Researcher: This nanobody is modelled over a largely helical patch of an AAA family ATPase from Mailhella massiliensis, where prolines and leucines lie among glutamates. Numbering runs sequentially along each chain.

Target: MKNLIFINGPMGVGKTSVCTELLPLISPAAFLDGDWCWTMSPFVVNAETRAMVLDNIAHVLNGFLRCSAYRSVLFCWVMQYRSIVDDVLARLAMDGVNFTLITLTASPEVLETRIMADVARRVRSPGVLTRSLERLPLYAGMESVKIDTGALTAGEVARSIAAMIKK

Starting nanobody: EVQLVESGGGVVQPGGSLRLSCAASGSISSVLAMAWYRQAPGKQRELVALILRGGSANSADSVKGRFTISRVNAKDTVYLQMNSLRPEDTALYYCYMVARRRGKGLEYWGQGTLVTVSS

Here is the predicted structure of the unmutated complex.
């Protein structure tokens, strides 16, 4: 039985940091960040590129799921709608796979602090803050395991997830 | 501190309609999004509908076509029109708003209004 873990949450919540800390704790495991599948120049978003990216994500995740070297497959992406989660899952070979969706949450104040630090370091545009904040309601109501990151380090969040998976 | 106050809940028969409203106890500037959630006994809280500052609105698939979120542009007031109600819509309904004020992200939750759909 393999474990497939999706980590979603608003931009700036720390999904990639948590996954980086989690990966060695659930070894042997493979990890994909969905944003890695959007590394292009120029950056073009339309129906064709969205379909391509979903296909590429599914291809990579299926490679990890079929490979006998890994017991756990970790995927993080914004996934603000359950339909996005379902679209990815519908493309995966799920026979013998235990699936868990974990939503990382933070208060608007914590998110603003994190995003504005990134903006000050020029790794995010200022417009990301408004988009992240206005999408917060989408995560709070999602049927998932919620983990509030406001009072926890990435390592603490990762250890909590690892303990949950070992059950 | 500003609080959200819901009203319009009650008992209704299947197929009936209710209109929930939510108002702030004071002024909330720069509201980015307004939402309705519901929580049935023993279940996780779920998003019912969301409306953005620009007017873009969506309802959850479970209520799509039956529930409509709307807002009054001149007020920090949000409504949920609930039509064709079913027993499975029975829940405590919560109002939520997220805003940004003076460089600080803020969220507001209501205490909830009960909707019971039964014969």
């Amino acid at each position: 039985m393999k474990n497939l873990i999706f980590i979603n949450g608003p931009m700036g919540v720390g999904k990639t940091s948590v996954c980086t800390e989690l990966l060695p704790l659930i070894s042997p495991a493979a990890f994909l960040d969905g944003d890695w599948c959007w590394t292009m120049s120029p950056f073009v978003v339309n129906a064709e590129t969205r379909a391509m990216v979903l296909d590429n994500i599914a291809h990579v995740l299926n490679g990890f799921l079929r490979c006998s070297a890994y017991r756990s497959v970790l995927f993080c992406w914004v996934m603000q709608y359950r339909s996005i989660v379902d679209d990815v899952l519908a493309r995966l070979a799920m026979d013998g796979v235990n699936f868990t969706l974990i939503t990382l949450t933070a208060s608007p104040e914590v998110l603003e602090t994190r995003i504005m630090a990134d903006v000050a370091r020029r790794v995010r545009s200022p417009g990301v803050l408004t988009r992240s904040l206005e999408r917060l309601p989408l995560y709070a109501g999602m049927e998932s395991v919620k983990i509030d990151t406001g009072a926890l380090t990435a390592g603490e969040v990762a250890r909590s997830i690892a303990a949950m998976i070992k059950k | 501190e500003v609080q959200l106050v819901e009203s319009g809940g009650g008992v209704v028969q299947p197929g009936g309609s209710l209109r929930l409203s939510c108002a702030a106890s004071g002024s909330i500037s720069s509201v980015l999004a307004m939402a309705w959630y519901r929580q049935a006994p023993g279940k996780q809280r779920e998003l019912v509908a969301l409306i953005l500052r620009g007017g873009s609105a969506n309802s959850a698939d479970s209520v799509k076509g039956r529930f409509t979120i709307s807002r009054v542009n001149a007020k920090d007031t949000v409504y949920l029109q609930m039509n064709s109600l079913r027993p499975e819509d029975t829940a405590l309904y919560y109002c939520y708003m997220v805003a940004r004020r003076r460089g600080k992200g803020l969220e507001y939750w209501g205490q909830g209004t009960l909707v019971t759909v039964s014969s």

Modeller: The binder's framework and CDR2 cover target Pro137 and Leu138, CDR1 meets Leu133 and Glu134, and CDR3 reaches Pro108, Glu109 and Glu112. All structures and binding outcomes here are computed, not measured.

Researcher: Each mutation is made in the binder and judged against the incumbent, the best design so far. Is predicted binding stronger or weaker with Gly105→Pro?

Modeller: Stronger, so it becomes the incumbent. The CDR3 glycine made a backbone hydrogen bond to target Glu112. Proline cannot donate such a bond, but its ring rests against target Pro108, Glu112 and Leu133. That added surface, and perhaps a stiffer loop, seems to outweigh the lost bond and some contacts lost elsewhere.

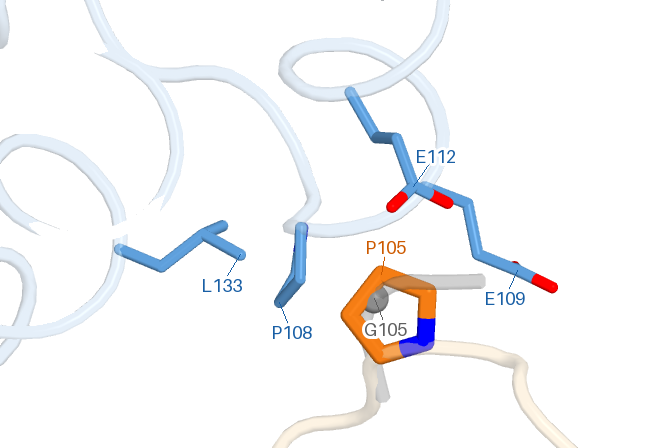
Gly105→Pro beside target Pro108, Glu109, Glu112 and Leu133, with the old residue gray, the new one orange and the target's residues blue. Only one of the repeated predictions is pictured each time, with dashes for its possible hydrogen bonds; some don't hold up in repeat predictions, and the text doesn't count them.

Researcher: Does Glu107→Leu bring stronger predicted binding?

Modeller: No, it weakens, and the glutamate stays. Both side chains lie against target Pro108 from this CDR3 position, so the contacts don't explain the loss. A greasier residue beside a proline is not automatically an improvement.

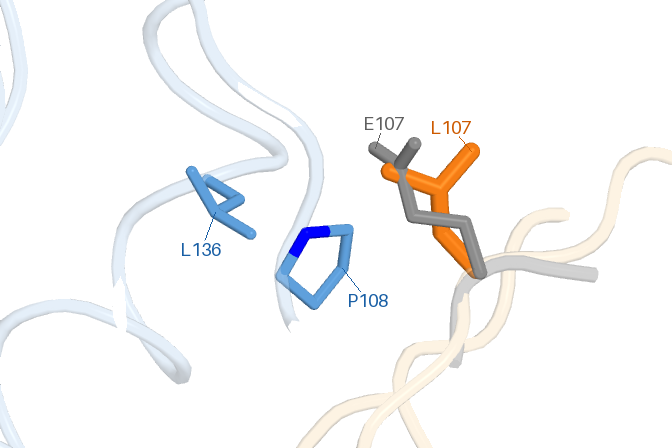
Glu107→Leu near target Pro108 and Leu136.

Researcher: What does Leu106→Met do to modelled binding strength?

Modeller: It is essentially unaffected, and the incumbent stands. Either residue only grazes target Pro108, so this CDR3 side chain probably contributes little.

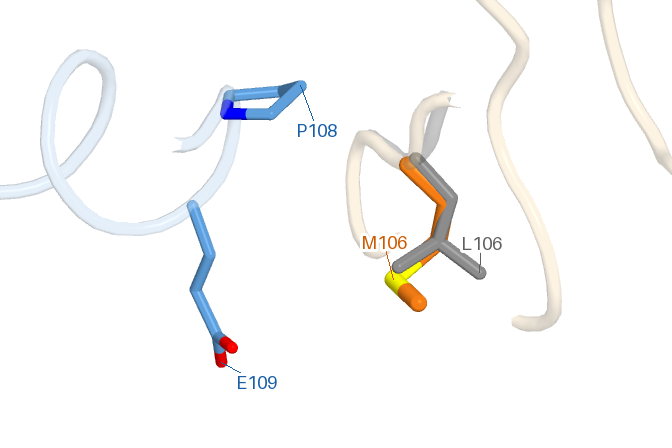
Leu106→Met near target Pro108 and Glu109.

Researcher: Would you expect Leu32→Tyr to help the binder engage the target?

Modeller: Yes, it should help, and it is carried forward. In CDR1, leucine touched target Leu133, while the larger tyrosine also reaches Thr130 and Glu134. Its broad ring plausibly covers more of the helix. Other contacts shift too, with binder Ala33 now meeting target Pro137, so the gain may not be the ring's alone.

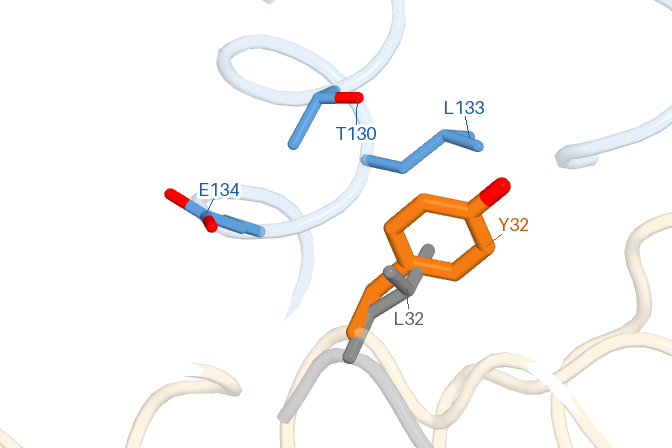
Leu32→Tyr beside target Thr130, Leu133 and Glu134.

Researcher: Stronger or weaker for Glu107→Tyr, as predicted?

Modeller: Far weaker, so it is dropped. The glutamate lay against target Pro108, but with tyrosine the binder has no reliable placement. Since leucine also did worse, the glutamate's charge or flexibility may matter, though the contacts don't say how.

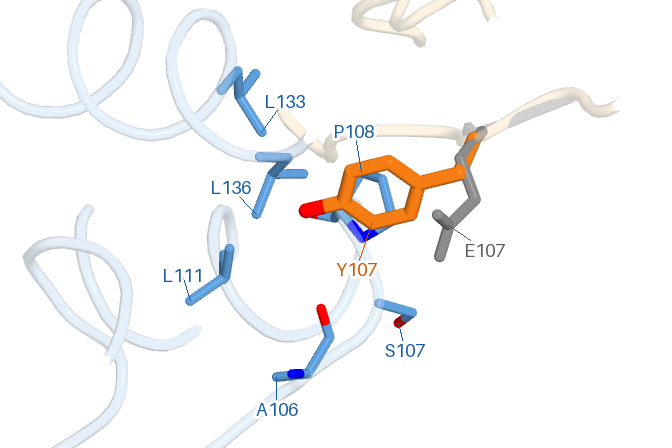
Glu107→Tyr laid onto the earlier pose, near target residues including Pro108, Leu111, Leu133 and Leu136.

Researcher: Does Ala33→Val/Leu52→Thr improve on the incumbent's predicted binding?

Modeller: Yes, and both mutations are kept. Valine in CDR1 retains alanine's contacts with target Glu134 and Pro137, and may fill that space more snugly. In CDR2, the smaller, more polar threonine touches Glu134 as leucine did. Some contacts disappear, including binder Tyr32's with Glu134. Because the mutations arrive together, neither can take the credit.

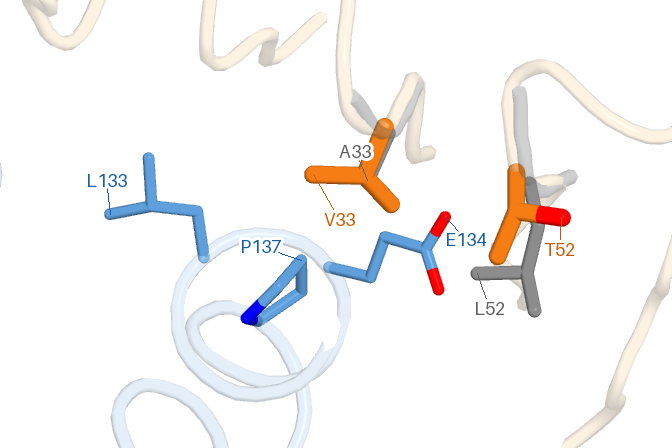
Ala33→Val/Leu52→Thr beside target Leu133, Glu134 and Pro137.

Researcher: How does Thr52→Phe affect computed binding?

Modeller: Hardly at all, so threonine remains. The ring meets the same target Glu134, and binder Tyr32 regains its contact there without evident benefit. Position 52 appears to accept very different sizes.

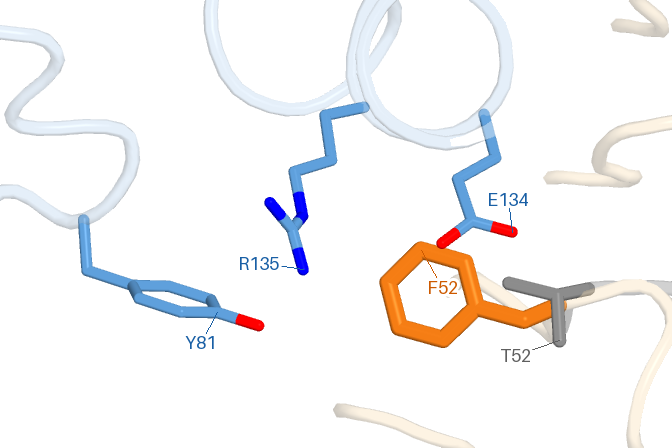
Thr52→Phe near target Tyr81, Glu134 and Arg135.

Researcher: Should Pro105→Lys/Leu106→Ile help engagement?

Modeller: No, it is predicted to hinder it severely, and the pair is discarded. Proline sat against target Pro108, Glu109 and Glu112, with binder Leu106 at the margin; now no convincing complex forms. Lysine might seem suited to those glutamates, but it gives up the ring's fit and rigidity. That is my likelier explanation, although the branched isoleucine could also disturb the loop.

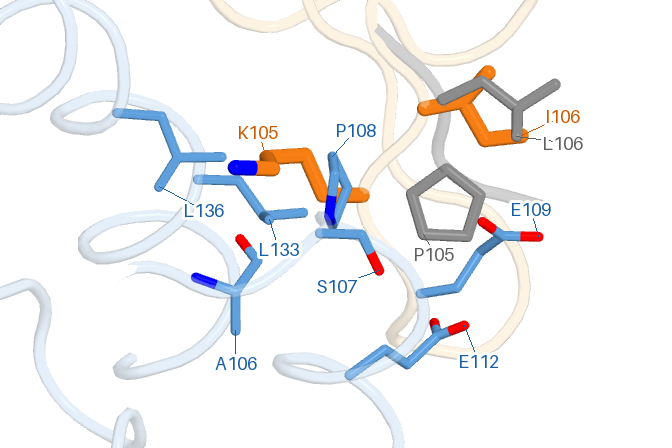
Pro105→Lys/Leu106→Ile laid onto the earlier pose, near target residues including Pro108, Glu109, Glu112 and Leu133.

Researcher: Which way does the prediction go for Tyr96→Thr/Leu106→Met?

Modeller: Weaker, and neither is adopted. Binder Tyr96, at the base of CDR3, lay against target Pro137, whereas the short threonine makes no lasting contact. Methionine still just brushes Pro108 and was neutral alone in an earlier design, so I infer that losing the aromatic ring against the proline is the cost.

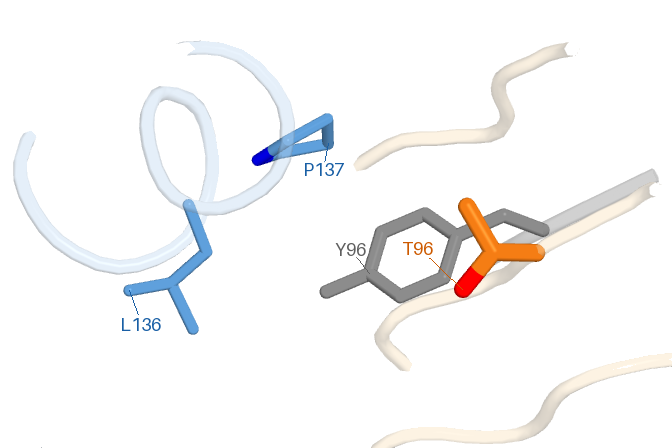
Tyr96→Thr near target Leu136 and Pro137.

Researcher: Does Val33→His strengthen modelled binding?

Modeller: No, it weakens greatly, and valine stays. Valine nestled against target Glu134 and Pro137, while the histidine design finds no dependable binding position. Alanine and valine both fit here, which suggests a space too tight for a larger, polar ring.

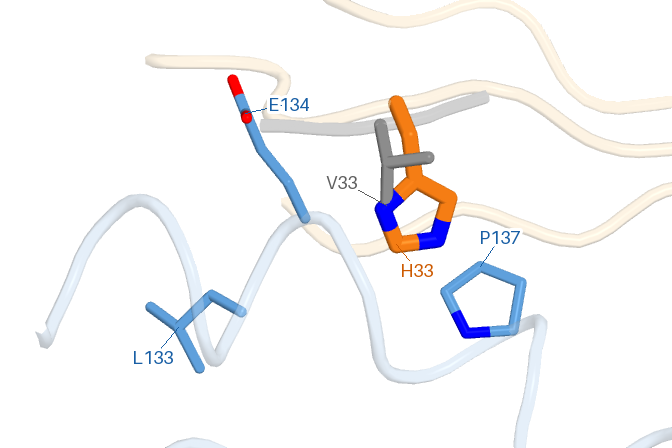
Val33→His beside target Leu133, Glu134 and Pro137.

Researcher: What is the predicted impact of the reversion Tyr32→Leu?

Modeller: Binding is about the same, and the incumbent keeps tyrosine. Leucine gives up target Thr130 but holds Leu133, which binder Pro105 now touches as well. Tyrosine's earlier advantage therefore seems to depend on its surroundings, and may fade once Val33 and Thr52 are present.

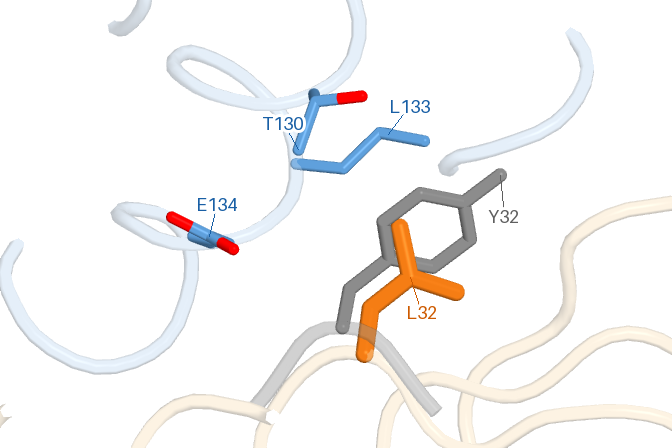
Tyr32→Leu beside target Thr130, Leu133 and Glu134.

Researcher: Would you expect Ser30→Ile/Val31→Ile to help?

Modeller: No, predicted engagement seems unaffected, so they are left out. Neither CDR1 position makes a sustained contact with the target before or after, and the extra hydrophobic surface apparently has nothing to bury itself against.

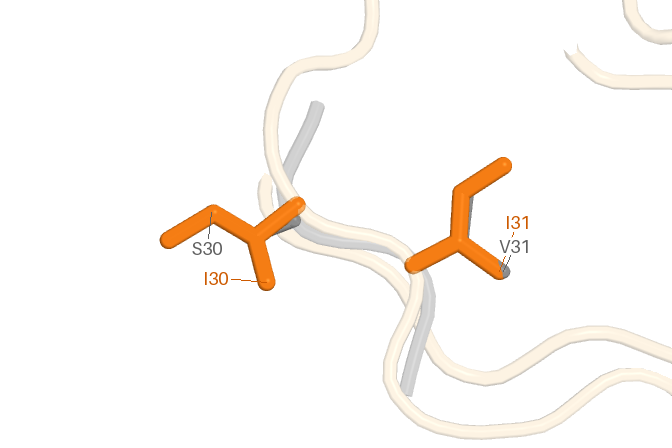
Ser30→Ile/Val31→Ile, with no target residue close enough to be drawn.

Researcher: Is Tyr32→Leu/Leu106→Asn predicted to be stronger or weaker?

Modeller: Neither; it is about equal, and the incumbent holds. Leucine again keeps target Leu133 and loses Thr130. Asparagine skims target Pro108 just as the old leucine did, so binder position 106 seems to accept a polar side chain too.

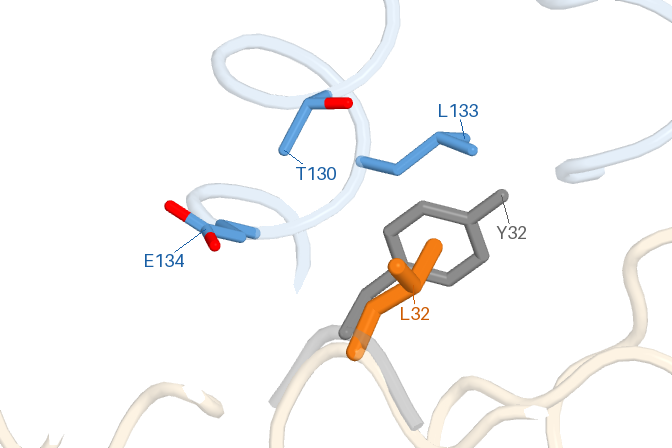
Tyr32→Leu near target Thr130, Leu133 and Glu134.

Researcher: Does Asn58→Glu bring stronger computed binding?

Modeller: No, it weakens, and asparagine is retained. This CDR2 residue had only a glancing contact with target Tyr81. Glutamate forms a salt bridge with target Arg121, but with the binder in a different pose. The new charge pair apparently does not make up for leaving the earlier arrangement.

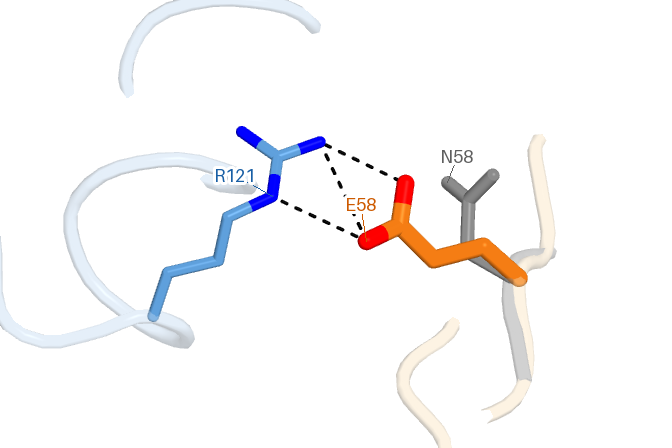
Asn58→Glu with target Arg121, the old binder laid onto the new pose.

Researcher: How does Leu50→Ile change predicted binding strength?

Modeller: It stays about level, and leucine remains. Both isomers cover target Pro137 and Leu138 from CDR2, so either seems to supply the nonpolar surface that suits this spot. Binder Pro105 regains a backbone hydrogen bond with target Glu109, to no clear advantage.

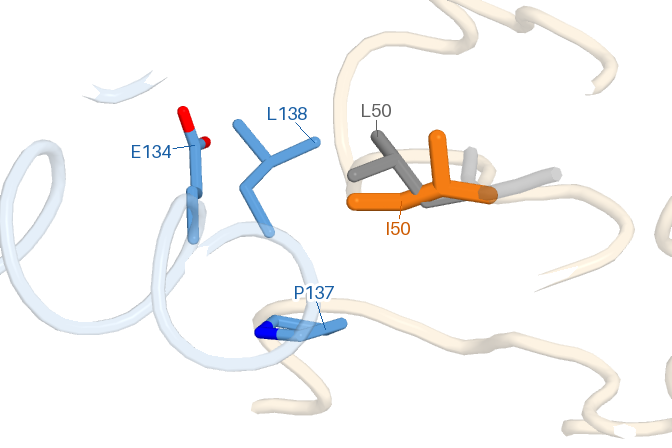
Leu50→Ile beside target Glu134, Pro137 and Leu138.

Researcher: Would you expect Asn58→Ile/Tyr96→Thr to aid engagement?

Modeller: No, it should hinder it badly, and the incumbent is unchanged. Asparagine was lightly in touch with target Tyr81 and tyrosine rested on target Pro137, but this design settles into no trustworthy pose. Both positions have been changed in other weaker designs, so both mutations may contribute, and their shares can't be separated.

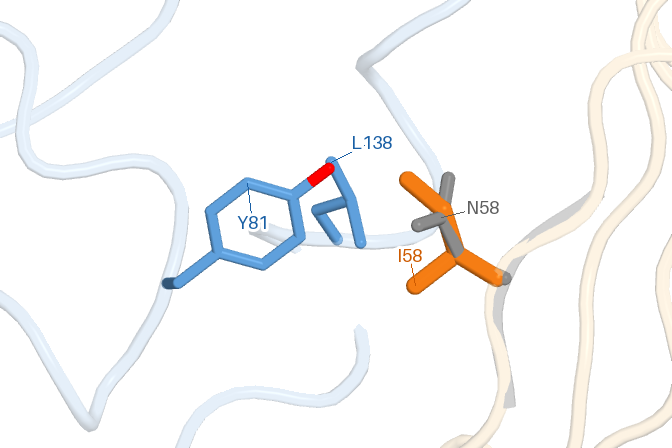
Asn58→Ile laid onto the earlier pose, near target Tyr81 and Leu138.

Researcher: Which design is best overall?

Modeller: The one carrying Leu32→Tyr/Ala33→Val/Leu52→Thr/Gly105→Pro. It is predicted to bind far better than the start, with a confidently modelled interface.

Final nanobody: EVQLVESGGGVVQPGGSLRLSCAASGSISSVYVMAWYRQAPGKQRELVALITRGGSANSADSVKGRFTISRVNAKDTVYLQMNSLRPEDTALYYCYMVARRRGKPLEYWGQGTLVTVSS

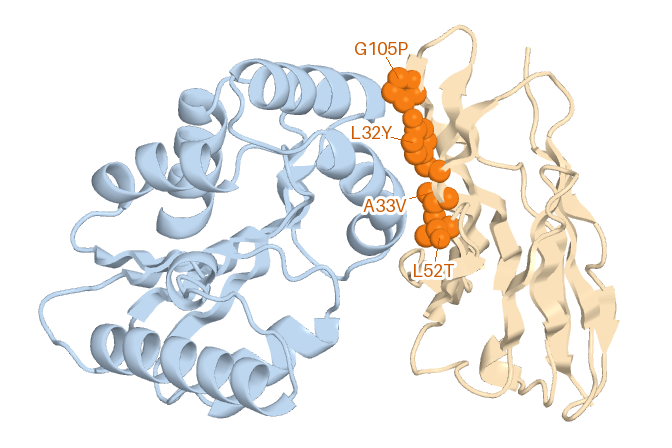
The whole final complex, with the target pale blue, the binder pale orange and the side chains that differ from the start as orange spheres.

Researcher: What does this target want from a binder?

Modeller: The predictions favor nonpolar and aromatic cover around target Pro137, supplied by binder Val33, Ala35, Tyr37, Leu47, Leu50 and Tyr96. The leucines also cover target Leu138, and Tyr37 hydrogen-bonds to Pro137's backbone. Binder position 33 suits a small side chain, 50 leucine or isoleucine, and 96 apparently an aromatic ring. At 32, tyrosine or leucine serves against target Leu133.

Around target Pro108, they favor proline at binder position 105 and glutamate at 107, with Val98 alongside and Arg100 forming a salt bridge to target Glu112. Binder positions 30, 31, 52 and 106 look more forgiving. The predictions argue against histidine at 33, leucine or tyrosine at 107 and glutamate at 58, and, on evidence from paired mutations, against shrinking Tyr96 or replacing Pro105 with lysine.